# Designing a minibinder for a peptidase S24/S26A/S26B/S26C domain-containing protein

Target sequence: MNTIQLPNDILLSKVEAFLNEGKEVVIRARGNSMLPYIRDGKDSVVLKKCDEVSVGDIVLVSLPGRYVMHRIISSDGDSLVMMGDGNIRGTESFWRKDVIGKVIWIVREDGRHIKPGKGRLWRKLLPVRRYLLGIYRRINR

Starting binder: MLEYMKGKEDTLIDDGVRVTAKLISPTTVELRAYDKNGKPLLDPPERLEVDGYSDVLFYDEFNNRVFVFMFNAESYKKAVKELEQ

Computed backbone of the complex, before any changes:
């Protein structure tokens, strides 16, 4: 059976089950929280369950009452912190066990695969990020 | 954040596989899928009954991957409005 219709309230638990089975999941990205790396409504992502995640990876995380997809910015053992690339404030703390999957590809509208990267420079530019995102939005209207 | 449908039709592409979900009536989504060579993976296209709280998945058995299309109340209303244009 190649197609499934599901009620919304069980979708993400089913996606998590697919990831745990080793399947890759393709879904469209929305919002500005991962700009400039993942563009609102234009890009999709390929998710996969991975044995290890590290600082710089973009991960899908299960938090109480919600799912969040952001970049890991720090780690201390099993305690991790993530932040959206397009955010200037606000982080999320979570445990390594809360990771549902890792973004292994960003997919452009034309099907082109882009590596998500580690975001090393972008993370260091946090003090000027508001300004850089403002320029980005003006150029990429 | 993960994205709900932008309108009555959306297409996801990965590794040459193209999957399109299209609202063709307020209660029906039509799925079309093609491999990297343009060969239909659903023949005929598949039609699924939906409402504003339904999501649609296409499982590509050959590559062990799932394409996910989501609706919420707002995206469904937008898709229905676009359909009527």
């Amino acid at each position: 059976m190649n197609t499934i219709q599901l009620p919304n309230d069980i979708l993400l638990s089913k996606v998590e089950a697919f990831l745990n089975e080793g399947k890759e999941v393709v879904i469209r990205a929305r919002g500005n929280s991962m700009l400039p790396y993942i563009r609102d409504g234009k890009d999709s992502v390929v998710l996969k369950k991975c044995d290890e995640v590290s600082v710089g990876d973009i991960v899908l995380v299960s938090l109480p009452g919600r799912y969040v997809m952001h970049r890991i910015i720090s780690s201390d053992g099993d305690s991790l912190v993530m932040m959206g690339d397009g955010n200037i404030r606000g982080t999320e703390s979570f445990w390594r066990k809360d990771v549902i999957g890792k973004v292994i590809w960003i997919v452009r509208e034309d099907g082109r695969h882009i590596k998500p990267g580690k975001g090393r420079l972008w993370r260091k530019l946090l003090p000027v990020r508001r300004y850089l995102l403002g320029i980005y939005r003006r150029i990429n209207r | 954040m993960l994205e709900y449908m932008k309108g009555k039709e959306d297409t996801l592409i990965d590794d040459g596989v193209r999957v399109t979900a299209k609202l063709i009536s307020p209660t029906t989504v039509e799925l079309r899928a093609y491999d990297k060579n343009g060969k239909p993976l659903l023949d005929p296209p598949e039609r699924l009954e939906v409402d504003g709280y339904s999501d649609v998945l296409f499982y590509d058995e050959f590559n062990n991957r799932v394409f996910v299309f989501m609706f919420n109340a707002e995206s469904y209303k937008k898709a229905v409005k676009e359909l009527e244009q």

All structures and binding effects described here are inferred by computation, not observed in experiments.

## Strand 6 and the N-terminal loop

What does F67M do on binder strand 6? The modelled interface deteriorates. Both phenylalanine and methionine rest against target Val26, and the mutant even adds a salt bridge from binder Arg65 to target Glu24. A flat, rigid ring may cover the valine better than a flexible chain does.

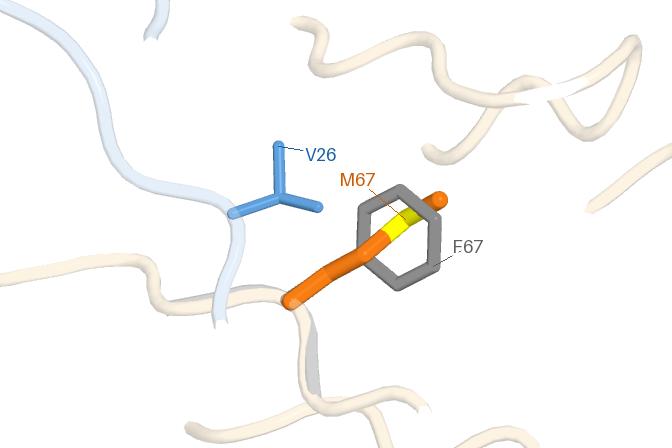
F67M beside target Val26, with the old side chain gray, the new one orange and target residues blue. Dashes in these pictures mark polar contacts in a single prediction; the text goes by what most predictions agree on, which may be fewer bonds.

How does the charge reversal R65E fare on the same strand? It comes out far behind in the prediction. Binder Arg65 lies across target Glu24 and Val26. Glutamate gives up that packing and puts a negative charge near Glu24, so repulsion probably compounds the loss.

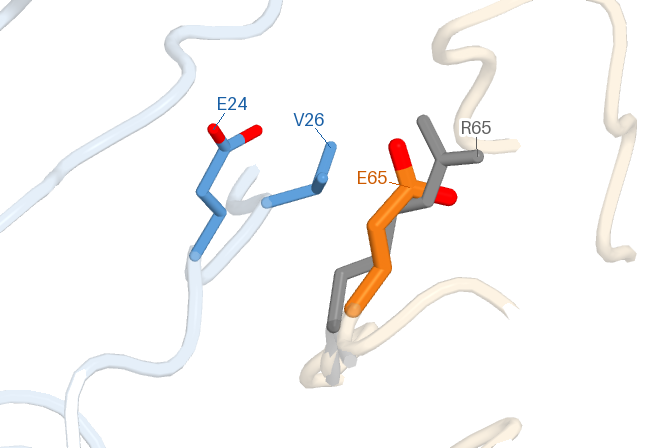
R65E with target Glu24 and Val26.

What follows from L2Y in the binder's N-terminal loop? The edit is predicted to be harmless, but brings no gain and is not kept. Binder Leu2 nestles against target Ile27 and Met69, whereas tyrosine only grazes target Arg30. Binder Met1 also loses its backbone hydrogen bond to that arginine. The contacts do not explain why these losses cost so little.

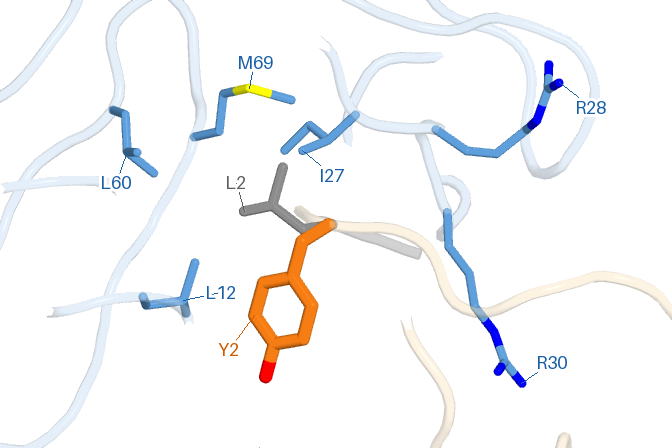
L2Y among target residues including Ile27, Arg30 and Met69.

## Strands 5 and 6

Does V56A on binder strand 5 change anything? The prediction stays about level, and the start remains the running best. Neither residue holds a steady contact with the target, which may explain the tolerance. The pose does shift, and binder Asp55 gains a salt bridge to target Lys14.

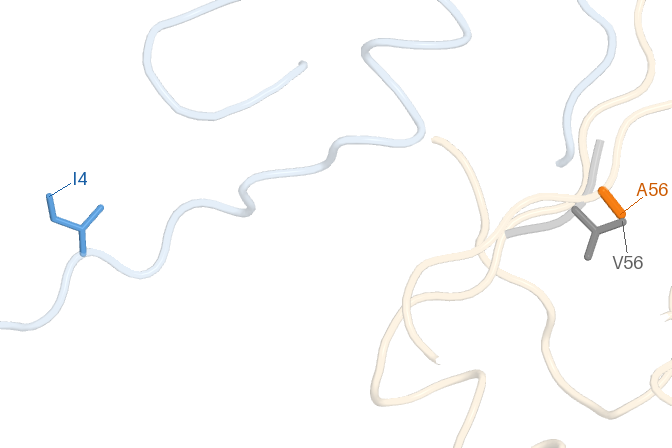
V56A shown with target Ile4.

What about S54D, nearby on that strand? The calculation has no real preference, so serine stays. Serine and aspartate alike only brush target Gln5 and Leu6, and the added charge presumably has little to attract or repel.

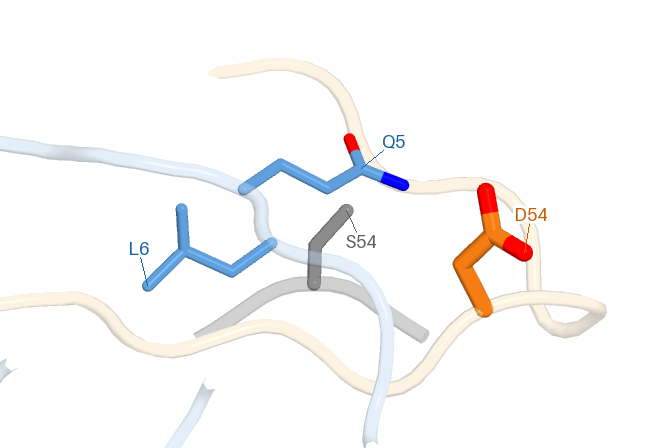
S54D near target Gln5 and Leu6, with the old binder laid onto the new pose.

Back on strand 6, how does F67L compare? This mutant is a poorer predicted binder. Leucine still meets target Val26, and binder Arg65 gains contacts with target Glu24, Val46 and His113. With both leucine and methionine falling short, hydrophobicity alone seems insufficient here: the size or shape of the ring probably matters.

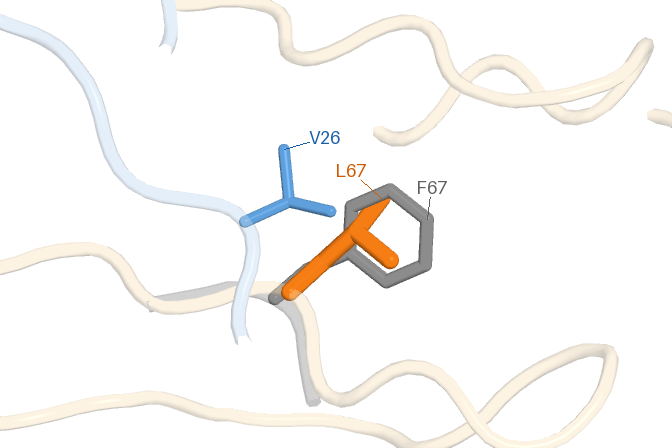
F67L next to target Val26.

## Strand 1 and the central strands

What happens with D10A/I13E on binder strand 1? The pair is disfavored by the calculation. Alanine removes the salt bridge between binder Asp10 and target Arg28. Binder Ile13 sits against target Gly111, while its glutamate replacement only skims target Val107 and Glu109. Either the lost charge pair or the lost packing could be responsible.

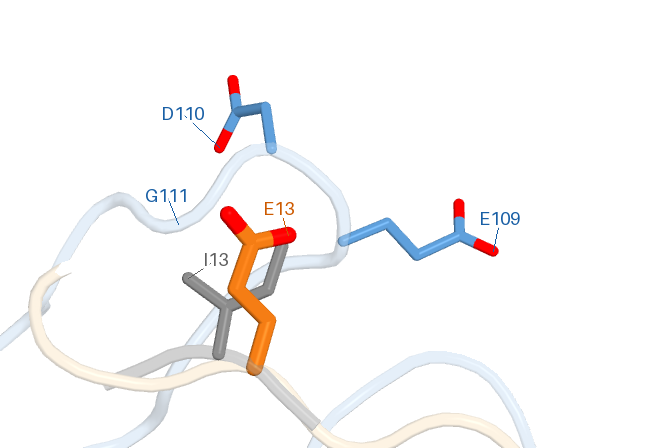
I13E with target Glu109, Asp110 and Gly111.

Where does L57Y on strand 5 leave the design? The modelled interface deteriorates sharply. Binder Leu57 presses against Phe18 on a target helix, but the tyrosine mutant cannot be placed on the target with confidence. A larger ring with a polar hydroxyl may not fit this hydrophobic spot, though there are no reliable new contacts to confirm it.

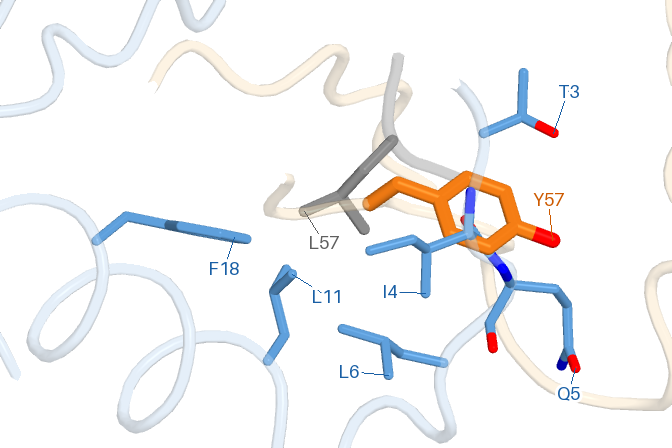
L57Y laid onto the earlier design's pose, near target Ile4, Leu6, Leu11 and Phe18.

What is the effect of D14V on strand 1? The modelled interface improves, and this mutant becomes the running best. Binder Asp14 touches target Val26 and hydrogen-bonds to His113, but sits close to the like charge of target Glu24. Valine gives up the hydrogen bond and contacts both Val26 and Val46 of the target, while binder Arg65 forms a salt bridge with Glu24. Relief of repulsion and a better hydrophobic match are likely reasons.

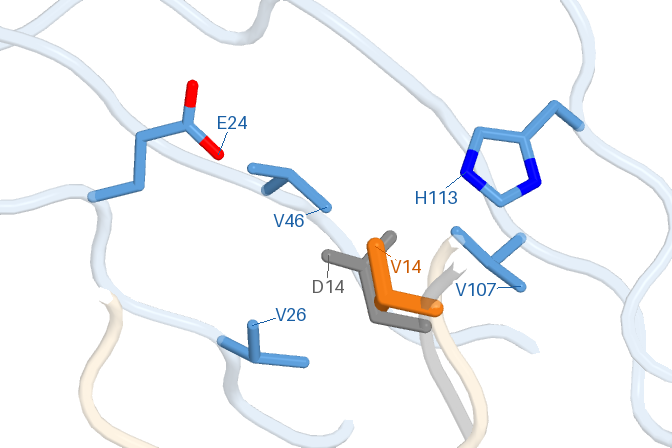
D14V among target Glu24, Val26, Val46 and His113.

With Val14 in the binder, how does L12M/E61L perform? The pair is predicted to be harmful. On strand 1, binder Leu12 contacts target Val26 and Arg28, and methionine retains only Val26. In a loop, binder Glu61 lightly touches target Asn2, whereas leucine finds no lasting partner. The pose also shifts, and binder Leu31 and Glu46 lose hold of target Thr3. Neither edit can be blamed alone.

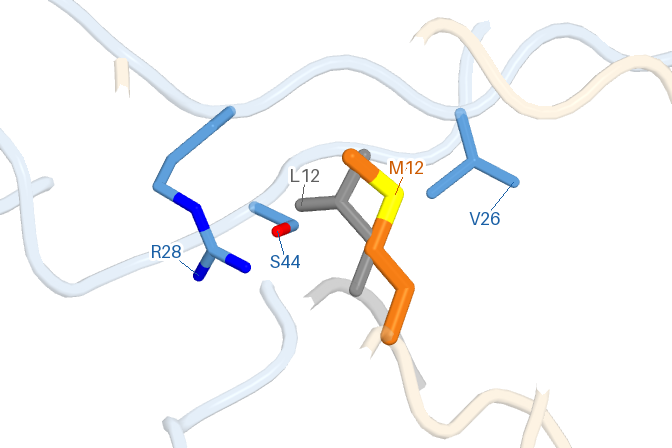
L12M with target Val26, Arg28 and Ser44.

What does adding a hydroxyl through F71Y do on strand 6? The mutant comes out ahead in the prediction, so F71Y joins D14V in the running best. Binder Phe71 grazes target Asn8, and tyrosine has no steady target contact in this model, so the local contacts do not explain the gain. Elsewhere, binder Tyr59 gains a backbone hydrogen bond to target Asn2, and binder Met1 settles against target Arg30.

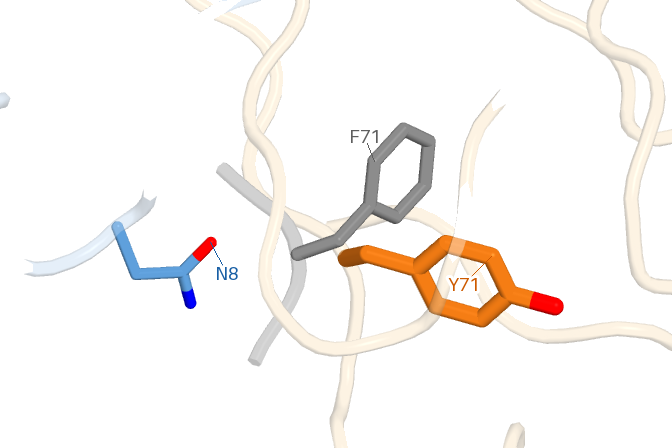
F71Y shown with target Asn8.

How does strand 1 respond to V14F? The prediction is essentially unchanged, and valine stays. Phenylalanine keeps the contacts with target Val26 and Val46 and extends to Trp105, Val107 and His113. However, the pose shifts and contacts with target Thr3 are lost, so a gain at one end of the interface may be offset at the other.

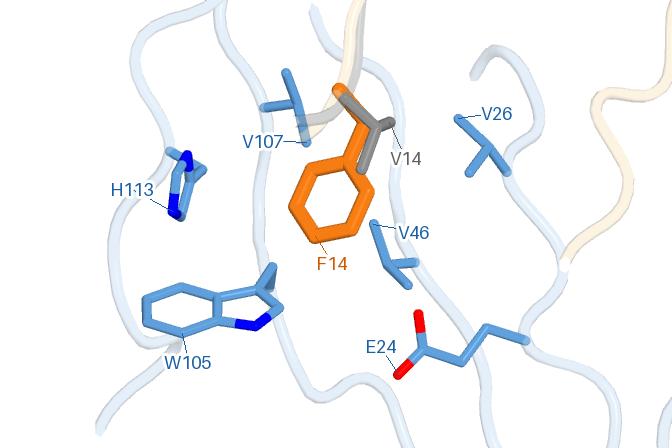
V14F among target Val26, Val46, Trp105, Val107 and His113.

## Along the target's N-terminal segment

What comes of Y53M, in the binder loop before strand 5? The calculation disfavors it. Binder Tyr53 shares a backbone hydrogen bond with target Asn8, while methionine merely leans on that residue. A side chain can influence how its backbone lies, and tyrosine may help hold this loop in position for pairing.

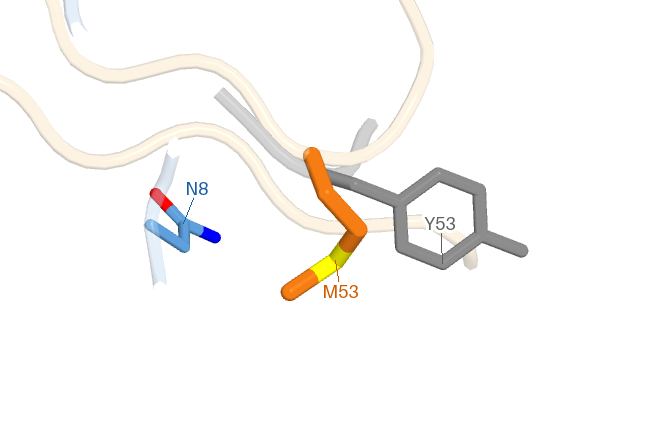
Y53M beside target Asn8.

And L57N, within strand 5? This mutant is a far poorer predicted binder. In the running best, binder Leu57 pairs its backbone with target Ile4 and tucks its side chain against target Leu6 and Phe18. Asparagine makes no stable contact, and the binder adopts a different pose. Together with L57Y, this suggests that the site needs both a nonpolar side chain and a moderate size.

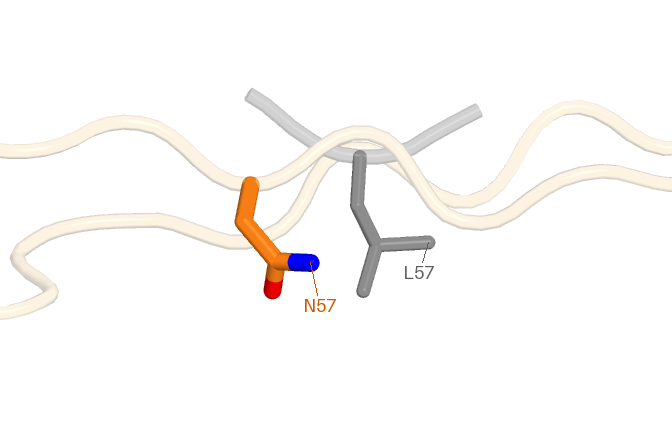
L57N, with the old binder laid onto the new pose.

What do the edits E3G/D55S do together? They are favored by the calculation, and both enter the running best. In the N-terminal loop, binder Glu3 has no steady partner at this stage, whereas glycine pairs its backbone with target Arg28. Alongside it, binder Met1 hydrogen-bonds to target Arg30, and binder Leu2 gains packing against target Ile27 and Leu60.

On strand 5, binder Ser55 keeps aspartate's backbone bond to target Leu6 and contact with Leu11, and adds hydrogen bonds to target Asn8. Glycine's flexibility may let the loop settle, and a small hydroxyl may suit the asparagine, but neither edit is tested alone.

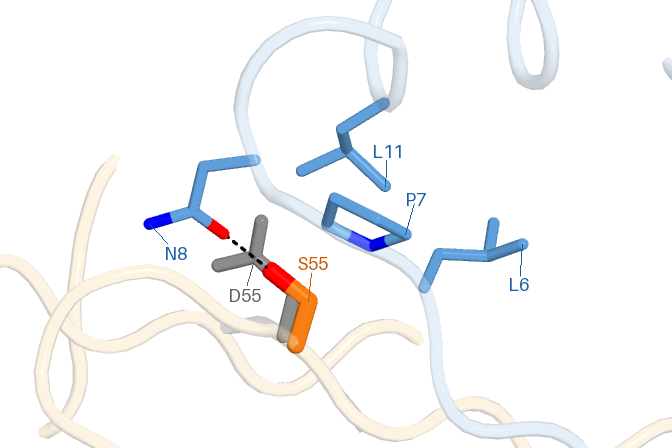
D55S with target Leu6, Pro7, Asn8 and Leu11.

## Strand 1 and the surrounding contacts

How does D10L/L42F affect the running best? The modelled interface deteriorates. On binder strand 1, Leu10 still touches target Arg28 but cannot form aspartate's salt bridge. In a binder loop, Phe42 loses the contact that leucine makes with target Thr3. Both mutants that remove binder Asp10 fall behind, which hints that its charge is useful, although each carries a second edit.

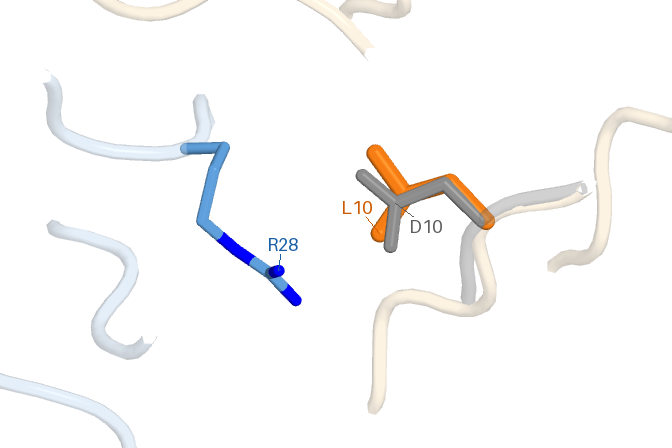
D10L beside target Arg28.

Does M1S/I13V, at the binder's N-terminus and on strand 1, make a difference? The pair is predicted to be harmless, with no advantage, and is not carried forward. Serine preserves methionine's hydrogen bond to target Arg30, as is plausible for a bond between backbones. Valine, shorter than isoleucine, makes only glancing contact with target Gly111 and Val107, suggesting that close packing at Gly111 is not essential.

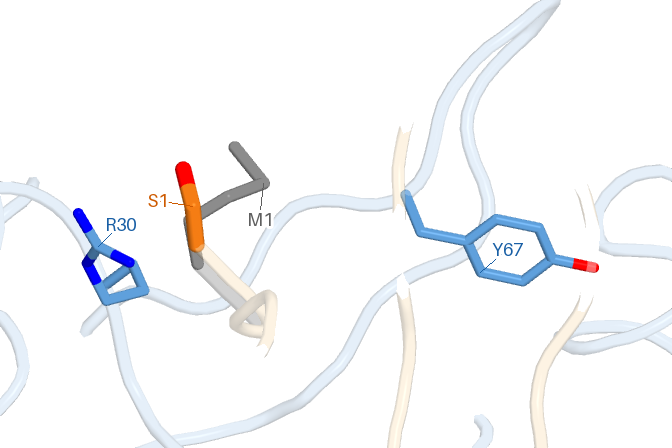
M1S with target Arg30 and Tyr67.

What results from T11Y/F67M, on strands 1 and 6? The mutant comes out far behind in the prediction. Binder Tyr11 retains threonine's backbone hydrogen bond to target Arg28 and adds a bond to the backbone of target Glu109. Binder Met67 touches target Val26 as phenylalanine does, but binder Val14 loses target Val46. F67M is disfavored alone in the starting design and may contribute here; the share of T11Y is unknown.

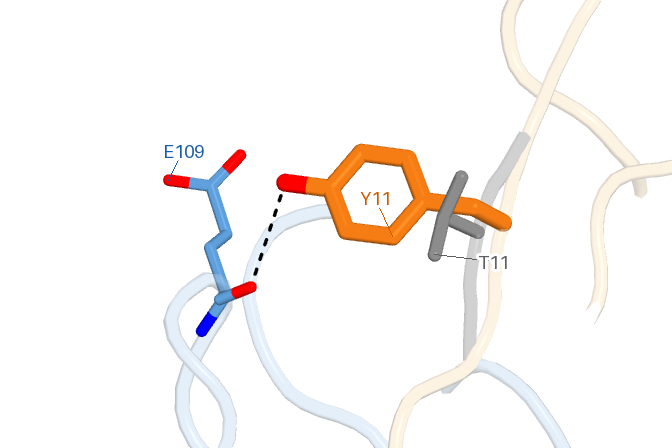
T11Y next to target Glu109.

How does D15T fare in the loop after strand 1? It roughly ties with the running best in the prediction, so aspartate stays. Binder Asp15 hydrogen-bonds to target His113, which threonine hardly reaches. That bond may be worth little, or a new backbone hydrogen bond from binder Met5 to target Arg30 may compensate.

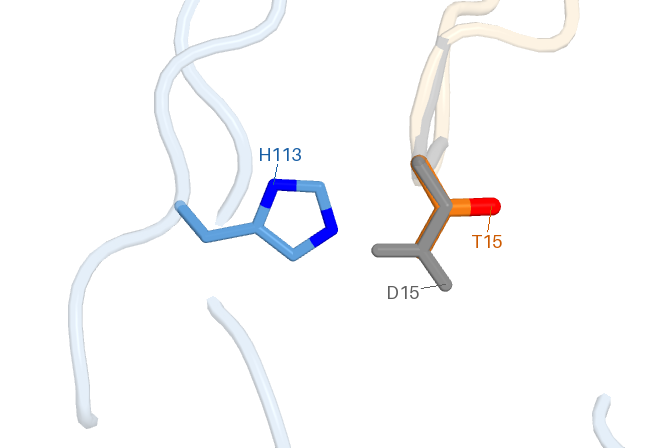
D15T beside target His113.

## The whole interface

The best design overall carries E3G/D14V/D55S/F71Y. It is a far better predicted binder than the start, and its interface is modelled with confidence.

Final binder: MLGYMKGKEDTLIVDGVRVTAKLISPTTVELRAYDKNGKPLLDPPERLEVDGYSSVLFYDEFNNRVFVFMYNAESYKKAVKELEQ

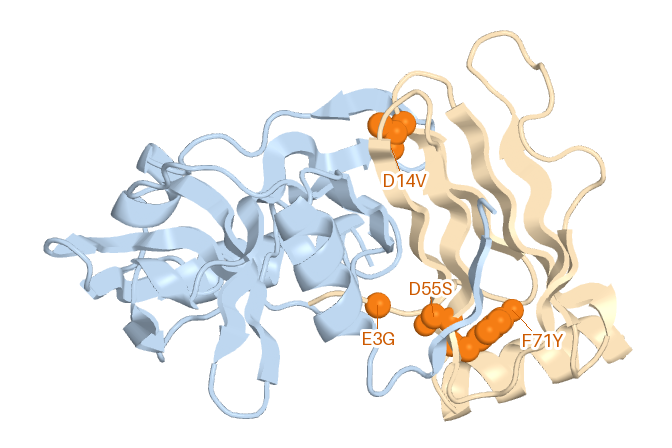
The final complex, with the target pale blue, the binder pale orange and the side chains that differ from the start as orange spheres.

The predictions favor a binder that pairs its backbone with the target's strands. Binder residues 53, 55, 57 and 59 run along the target from Asn8 to Asn2, while binder Asn64, Val66 and Val68 pair with target Glu24 and Val26. The binder's N-terminal loop adds backbone bonds to target Arg28 and Arg30. Glycine at binder position 3 and serine at 55 are favored as a pair. Tyrosine is preferred to methionine at 53 and, for unclear reasons, to phenylalanine at 71.

Around this framework, the calculation favors hydrophobic side chains of particular shapes. The binder does best with leucine at 57 against target Leu6 and Phe18, phenylalanine at 67 over target Val26, and a nonpolar residue at 14 against target Val26 and Val46, where valine is enough. Complementary charges also appear useful: binder Arg65 beside target Glu24 and, less certainly, binder Asp10 beside target Arg28.

The predictions argue against acidic residues at binder positions 14 and 65, tyrosine or asparagine at 57, and leucine or methionine in place of the ring at 67. Binder positions 1, 2, 15, 54 and 56 tolerate the edits tried there, but show no predicted gain from them.